# Designing a minibinder for an ABC transporter ATP-binding protein

The target is an ABC transporter ATP-binding protein from Bacillota, possibly just one domain of it. Its site combines a run of β-strand residues with neighbouring helices and loops.

Target sequence: MGIAEIRNLTKEYPAFRLQNVSFTLERGRITGFIGRNGAGKTTTIKSILNLVHPSGGEIIFSGMPLVGHEAEIKQHIGYSTGSVSWYPRKKLCDIAAVTKSFYQNREEAAYRRYMQLFGLDENKTPHELSEGMKVKFNLLLALSHKAEILILDVNWCNKIACIWSVYS

Starting binder, 63 residues: DYARFLILLLDLLQSEDEEIFEEFIKLAASNGAKKFGDNYIFHIDSDEVEEELEQFLEERFGQ

Folding the sequences together gives this model.
């Protein structure tokens, strides 16, 4: 059973056409877009986030159309980009501690596991991280608070890939 | 439990090796990814697909 359904999503631009894109996001599964042309991926993500009005189609979250329910639906979405400005001289562990206080469902064990898996040193500062490692840190934070839908909009390369993952 | 796959995917996206990127796209296409213009939509619909894609990435970006 899908948590999100994208049905015949269509958007037309002079040099690009998003035509009849249909797919579902399943609980506990990854759905991704990958390839060289970022316009289709970006338009799809922006339509899901209601940042671009599509020419046709429908987006349904858990039986609710996105149109008319945007605010309610967006509360269940974790959104991560590759371009996030953090406190540049604060240690990652201190940044994580601050974000932990804002989320009721933060799991310390998951945070520790992801810190190891992602190869991050919590005693470093964002200034000391590559852009790719900053993206990994943002992903770590999003995964640690159990968003139902996680959207990764990686815009630091021309091979944009967006991943929807439903954490159950 | 997709964390390892996601981190390896980020490593792929950070790579400047166009050949590895094209190989991954071909592998995803052979595993049911749907073509979408010049891009592909893939779903990890089974443990076999997840393992195959992750293994490809692990062999190239794992330690």
């Amino acid at each position: 059973m899908g948590i999100a359904e994208i049905r015949n999503l269509t958007k037309e631009y002079p040099a690009f056409r998003l035509q009849n894109v249909s797919f579902t996001l399943e609980r506990g599964r990854i759905t991704g877009f990958i390839g060289r042309n970022g316009a289709g991926k970006t338009t799809t993500i922006k339509s899901i986030l209601n940042l671009v009005h599509p020419s046709g189609g429908e987006i349904i979250f858990s039986g609710m159309p996105l149109v008319g329910h945007e605010a309610e639906i967006k509360q269940h979405i974790g959104y991560s980009t590759g371009s996030v400005s953090w406190y540049p001289r604060k240690k990652l562990c201190d940044i994580a501690a601050v974000t932990k206080s804002f989320y009721q469902n933060r799991e310390e064990a998951a945070y520790r596991r992801y810190m190891q898996l992602f190869g991050l040193d919590e005693n470093k500062t964002p200034h000391e991280l590559s852009e790719g490692m900053k993206v990994k840190f943002n992903l770590l934070l999003a995964l640690s608070h159990k968003a139902e839908i996680l959207i990764l909009d990686v815009n630091w390369c021309n091979k944009i890939a967006c991943i929807w993952s439903v954490y159950s | 439990d997709y964390a390892r796959f996601l981190i390896l995917l980020l490593d792929l996206l950070q790579s400047e090796d166009e050949e590895i990127f094209e190989e991954f796209i071909k592998l995803a296409a052979s595993n049911g990814a749907k073509k979408f213009g010049d891009n592909y939509i893939f779903h990890i619909d089974s443990d076999e697909v997840e393992e195959e894609l992750e293994q490809f990435l692990e062999e190239r970006f794992g330690q």

The binder's second strand pairs with the target backbone from I30 to I34, while its first helix lies against target Y114, F118 and K136. All structures and binding changes here come from a computer model's assessment of predicted interfaces, not from measurement. Each candidate modifies the template, meaning the best design so far, and replaces it only if predicted to bind better.

## 1. E50L

What does E50L do in the third helix?

Prediction: Expected binding is about the same. The glutamate has no stable target partner, and leucine only grazes target I30.

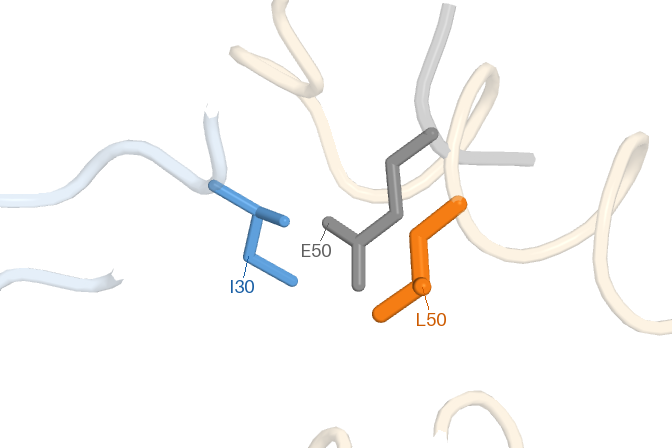
E50L beside target I30, with the old side chain gray, the new one orange and target residues blue. Here and below, any dashes link polar atoms that lie close in one sampled model; only those that persist from model to model count as bonds in the text.

## 2. A3G, L6I, I25K, I44E

How do A3G, L6I, I25K and I44E fare together?

Prediction: Modelled affinity decreases. In the template, A3 meets target Y114, while L6 and I44 rest on target I30. Losing nonpolar surface may matter, but the new pose is too uncertain to show a cause.

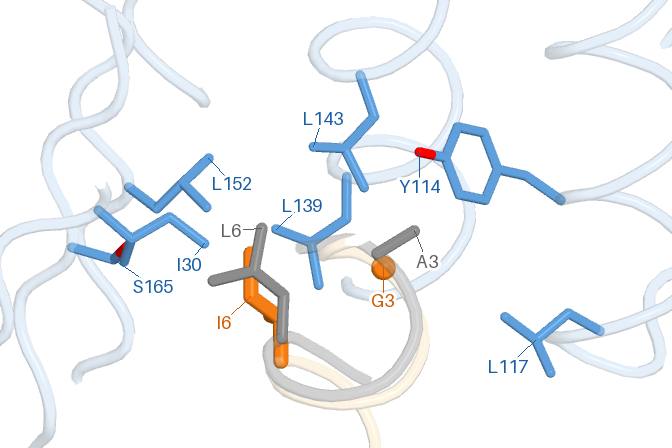
L6I and A3G near target I30, Y114 and L139.

## 3. F5M, L6I, L13F, F24I

What about F5M, L6I, L13F and F24I in the first two helices?

Prediction: This candidate is predicted to bind worse. The original residues cover target I30, I34 and W156, among others. Their replacements stay hydrophobic but change shape, and no reliable pose reveals which matters.

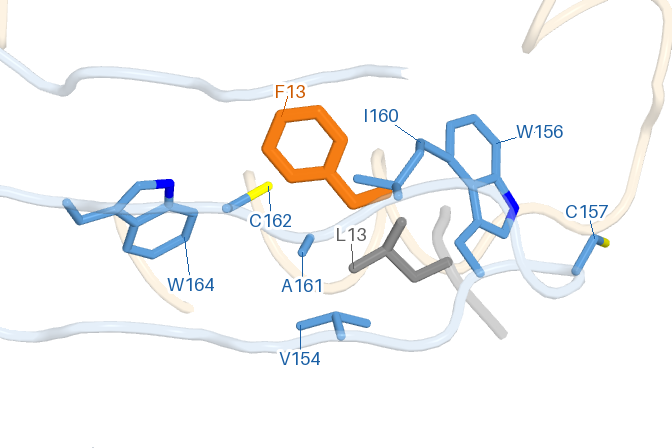
L13F near target V154, W156 and I160.

## 4. I25F, D45N

Do I25F and D45N change anything?

Prediction: Computed affinity holds roughly level. Binder position 25 still lacks a lasting contact, and position 45 still only brushes target R29. The pose moves, exchanging some contacts for others.

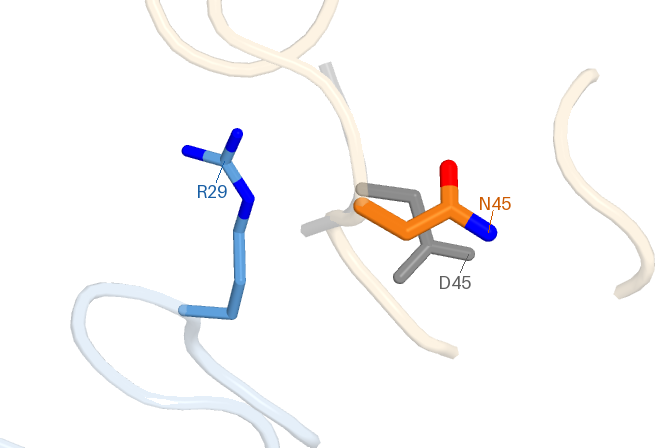
D45N beside target R29.

## 5. I7N, K34Q, N39M, I44V

What follows from I7N, K34Q, N39M and I44V?

Prediction: Modelled affinity increases, and this becomes the template. Binder N7 keeps the contact with target F118 and hydrogen-bonds to K136. On the second strand, N39 met target G35, whereas the longer, nonpolar M39 reaches target V21, A39, G40 and K41. Binder Q34 skims target S22 and F23, and V44 preserves the backbone pairing. No single substitution can take the credit.

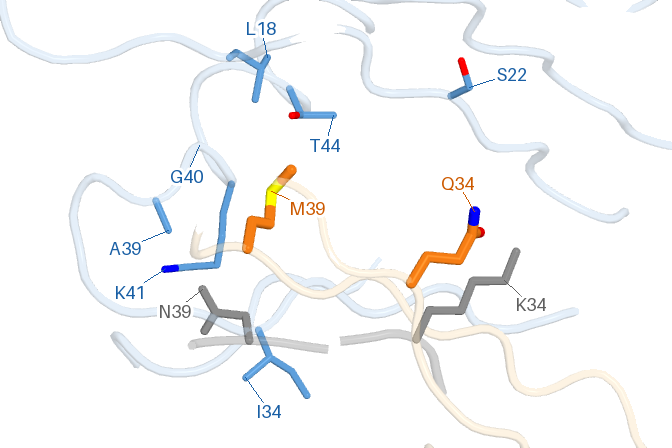
N39M and K34Q near target S22, A39 and K41, with the old binder laid onto the new pose.

## 6. F42Y

How does the second strand respond to F42Y?

Prediction: The substitution is expected to hurt. Tyrosine keeps the backbone bond to target G32 and the contact with I34, but loses I160. Its hydroxyl may suit these nonpolar surroundings poorly.

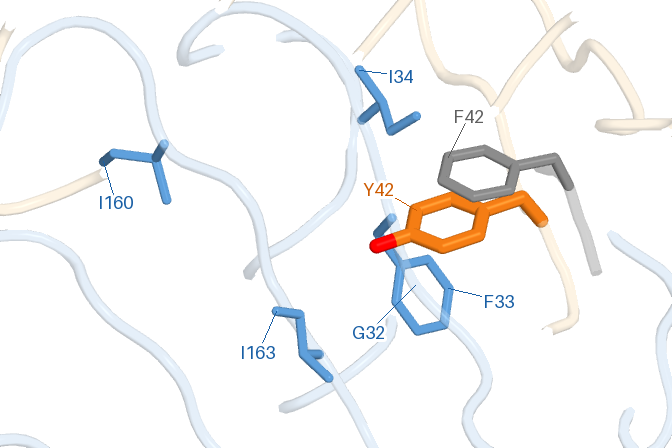
F42Y among target G32, I34 and I160.

## 7. Q14E

What does Q14E do in the first helix?

Prediction: It is expected to help, and E14 joins the template. Glutamine hardly reached target G132 and W156, but glutamate hydrogen-bonds to target S130 and the G132 backbone. A target helix begins here, and its exposed backbone NH groups plausibly favor a negative charge.

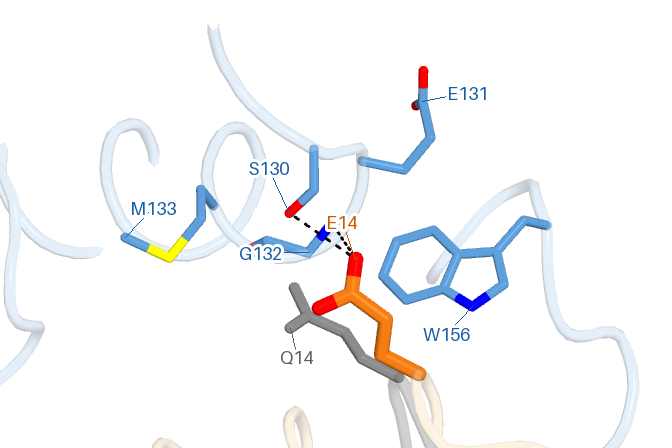
Q14E beside target S130, E131 and G132.

## 8. A3I

What happens with A3I, early in the first helix?

Prediction: Computed binding is weaker. Alanine rests on target Y114, and isoleucine adds L117, F118, L143 and W164. However, binder N7 loses target L117, and binder E14 loses its bond to G132, suggesting that the extra bulk unseats the helix.

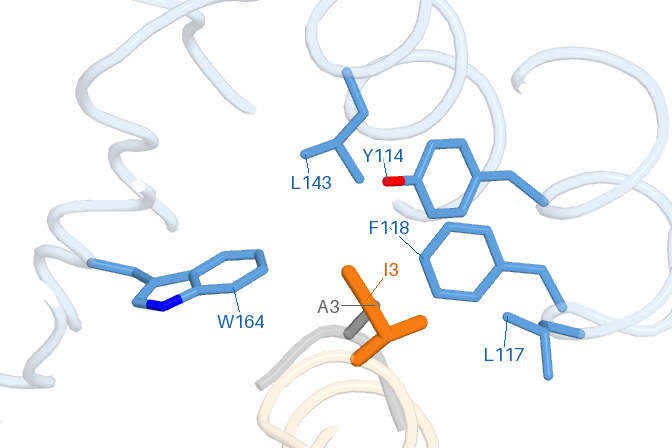
A3I among target Y114, F118 and W164.

## 9. S46G

How does S46G fare in the loop after the second strand?

Prediction: Modelled affinity decreases sharply. Serine only grazed target R29, while glycine forms a backbone bond with target G28. Binder Y2 and F5 lose target R29 and I30 respectively, so the loop may rearrange at the first helix's expense.

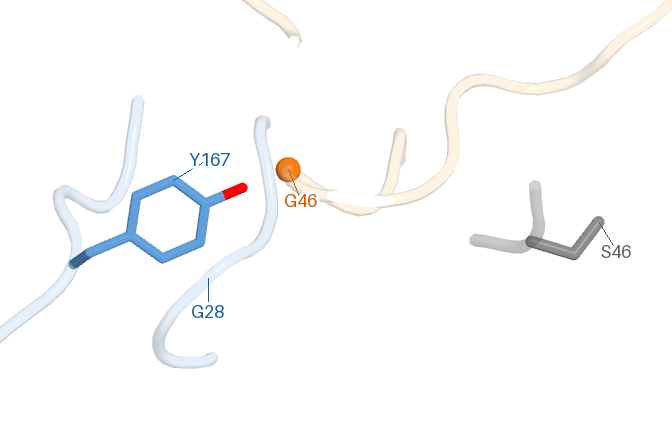
S46G near target G28 and Y167, with the old binder laid onto the new pose.

## 10. A3L, F5W, D45N, S46R

What comes of combining A3L, F5W, D45N and S46R?

Prediction: Expected binding is far weaker. The pose shifts, with binder R46 bonding to the target G28 backbone and W5 adding target C162. Meanwhile, binder position 3 leaves target Y114, and L6 leaves target I30. The individual effects cannot be separated.

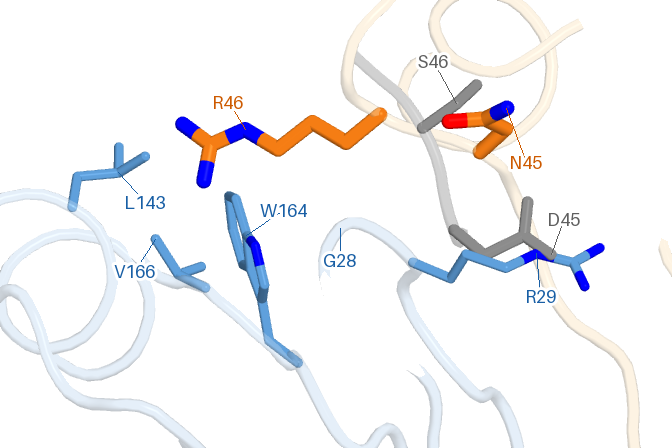
S46R and D45N near target G28 and R29, with the old binder laid onto the new pose.

## 11. A3F

What does an aromatic ring bring in A3F?

Prediction: The candidate is predicted to bind much worse. Phenylalanine reaches the same target residues as isoleucine did, but binder Y2 and L6 both lose target I30. Crowding is again a plausible cause.

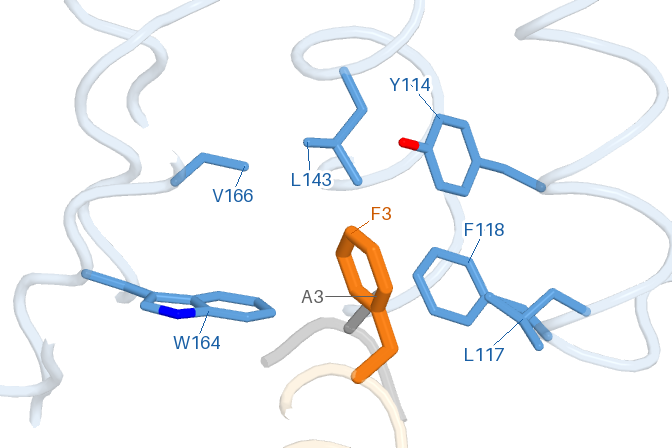
A3F among target Y114, L143 and W164.

## 12. F5I, S46P

How do F5I and S46P act together?

Prediction: They are expected to hurt greatly. Binder P46 settles against target G28, I30 and W164, while position 5 trades I30 for W164. Binder Y2 and L6 also lose I30, as though the loop displaces the helix.

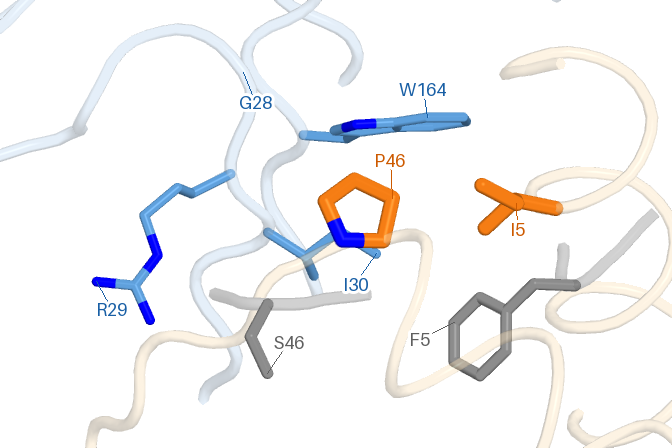
S46P and F5I near target G28, I30 and W164, with the old binder laid onto the new pose.

## 13. I25M, F36A, Y40H, F42Y

Where do I25M, F36A, Y40H and F42Y lead?

Prediction: Computed affinity decreases steeply. Binder M25 and H40 retain their contacts with target I34. The small A36 keeps target V21 but loses N20 and S22, and binder Y42 again misses target I160. Both losses may contribute.

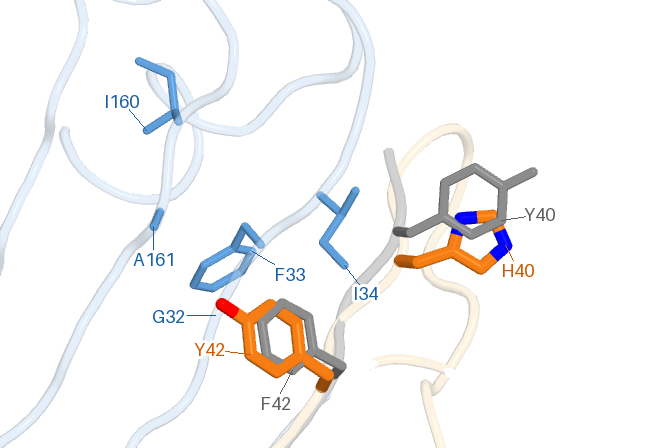
F42Y and Y40H near target G32, I34 and I160.

## 14. Q34H, I41K

What do Q34H and I41K do on the binder's strands?

Prediction: Modelled binding is much weaker. Histidine loses glutamine's bond to the target S22 backbone. Isoleucine lay against target F23 and F33, whereas lysine meets T31 and F33. A charge may be costly on this aromatic patch, though neither substitution is tried alone.

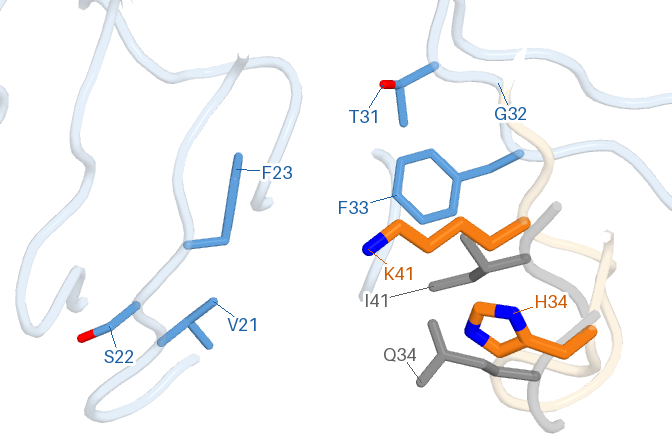
I41K and Q34H near target S22, F23 and F33.

## 15. N7Y, F42Y

What if N7Y accompanies F42Y?

Prediction: The pair is expected to hurt considerably. Binder Y7 touches target F118 and K136 but gives up L117 and the hydrogen bond to K136. Binder Y42 again loses target I160. The drop exceeds that of F42Y alone, albeit on a different template, hinting that N7Y adds a cost.

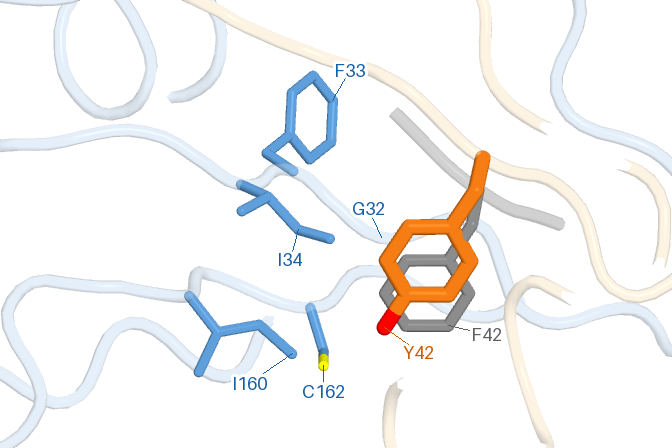
F42Y beside target G32, I34 and I160.

## 16. Y2M

How does Y2M affect the start of the first helix?

Prediction: Expected affinity is essentially unchanged. Methionine keeps target W164 but drops R29 and I30. Binder E50 gains a salt bridge with R29, perhaps offsetting losses here and elsewhere.

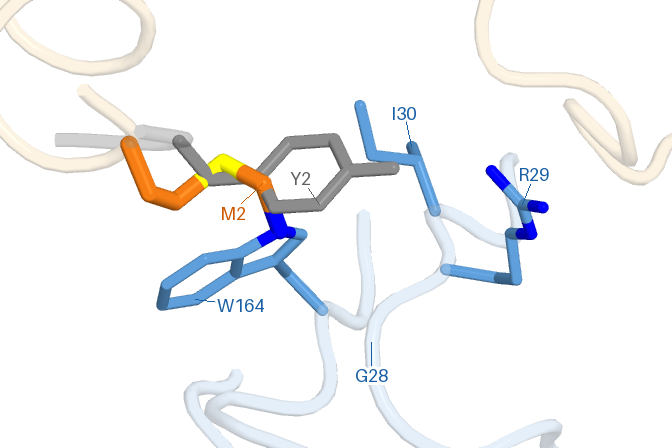
Y2M near target R29, I30 and W164.

## 17. M39K

What does M39K do on the second strand?

Prediction: This design is predicted to bind worse. As the pose shifts, lysine abandons target A39, G40 and K41 for F16, F33, G35 and I160, and bonds to the R36 backbone. Repulsion from target K41 is one possible reason.

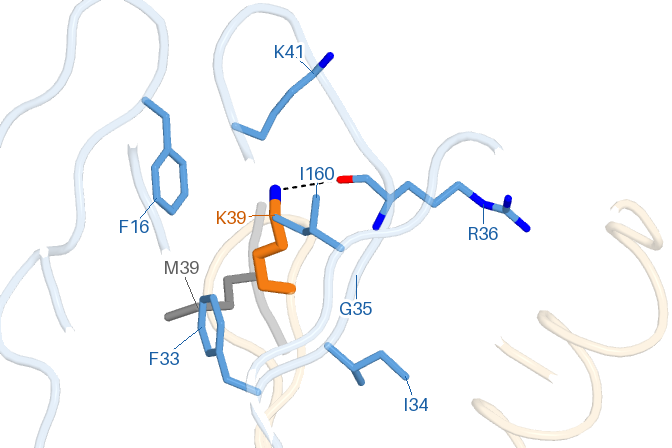
M39K among target F16, R36 and K41.

## 18. Y2P, L10I

What results from Y2P and L10I in the first helix?

Prediction: Modelled binding is stronger, and both are kept. Binder P2 retains target I30 and W164 but releases R29, which forms a salt bridge with binder E50. Binder I10 adds target G132 to V135, K136 and L152. Proline often suits a helix's first turn, and isoleucine may fit more closely, but either could drive the gain.

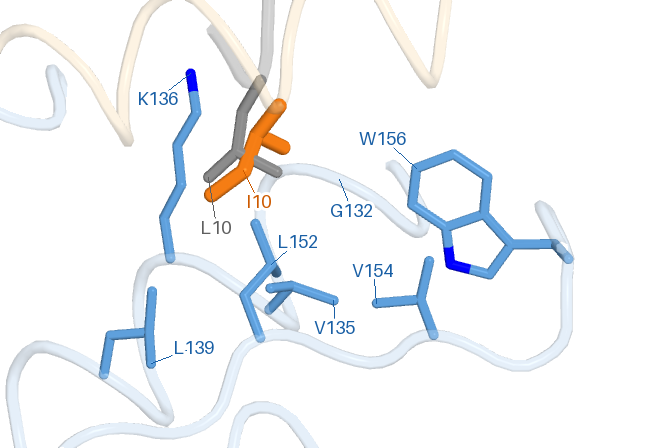
L10I among target G132, V135, K136 and L152.

## What does this target want from a binder?

Candidate 18 is the best overall, carrying Y2P, I7N, L10I, Q14E, K34Q, N39M and I44V. Its predicted binding is far stronger than the starting design's, and its interface is modelled with confidence.

Final sequence: DPARFLNLLIDLLESEDEEIFEEFIKLAASNGAQKFGDMYIFHVDSDEVEEELEQFLEERFGQ

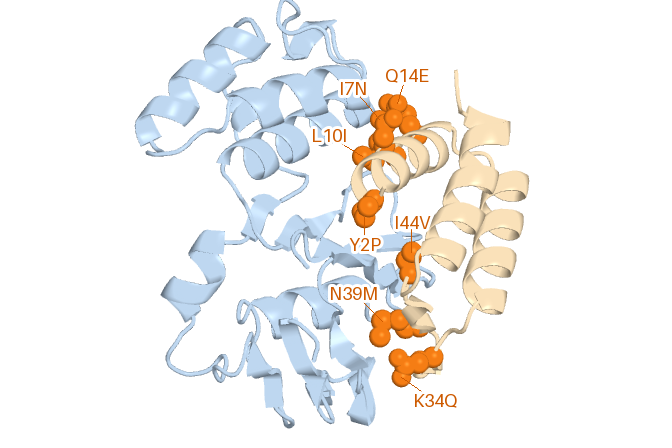
The whole final complex, with the target pale blue, the binder pale orange and side chains that differ from the start as orange spheres.

The predictions favor backbone pairing from binder Y40, F42 and V44 to target I34, G32 and I30. Around it they favor nonpolar binder side chains: F36 against target V21, M39 near A39, I41 against F23 and F33, and F42 against I34 and I160.

Along the binder's first helix, they favor a small A3 and hydrophobic residues at 2, 5, 6, 10 and 13. Polar groups have specific partners, with binder N7 and D11 engaging target K136, and E14 bonding to target S130 through G132. Only Q14E shows a predicted gain in isolation.

The predictions disfavor bulk at binder position 3, lysine at 39, tyrosine at 42 and replacing S46, with less direct evidence against lysine at 41. Added local contacts are not expected to help when the first helix loses its hold elsewhere.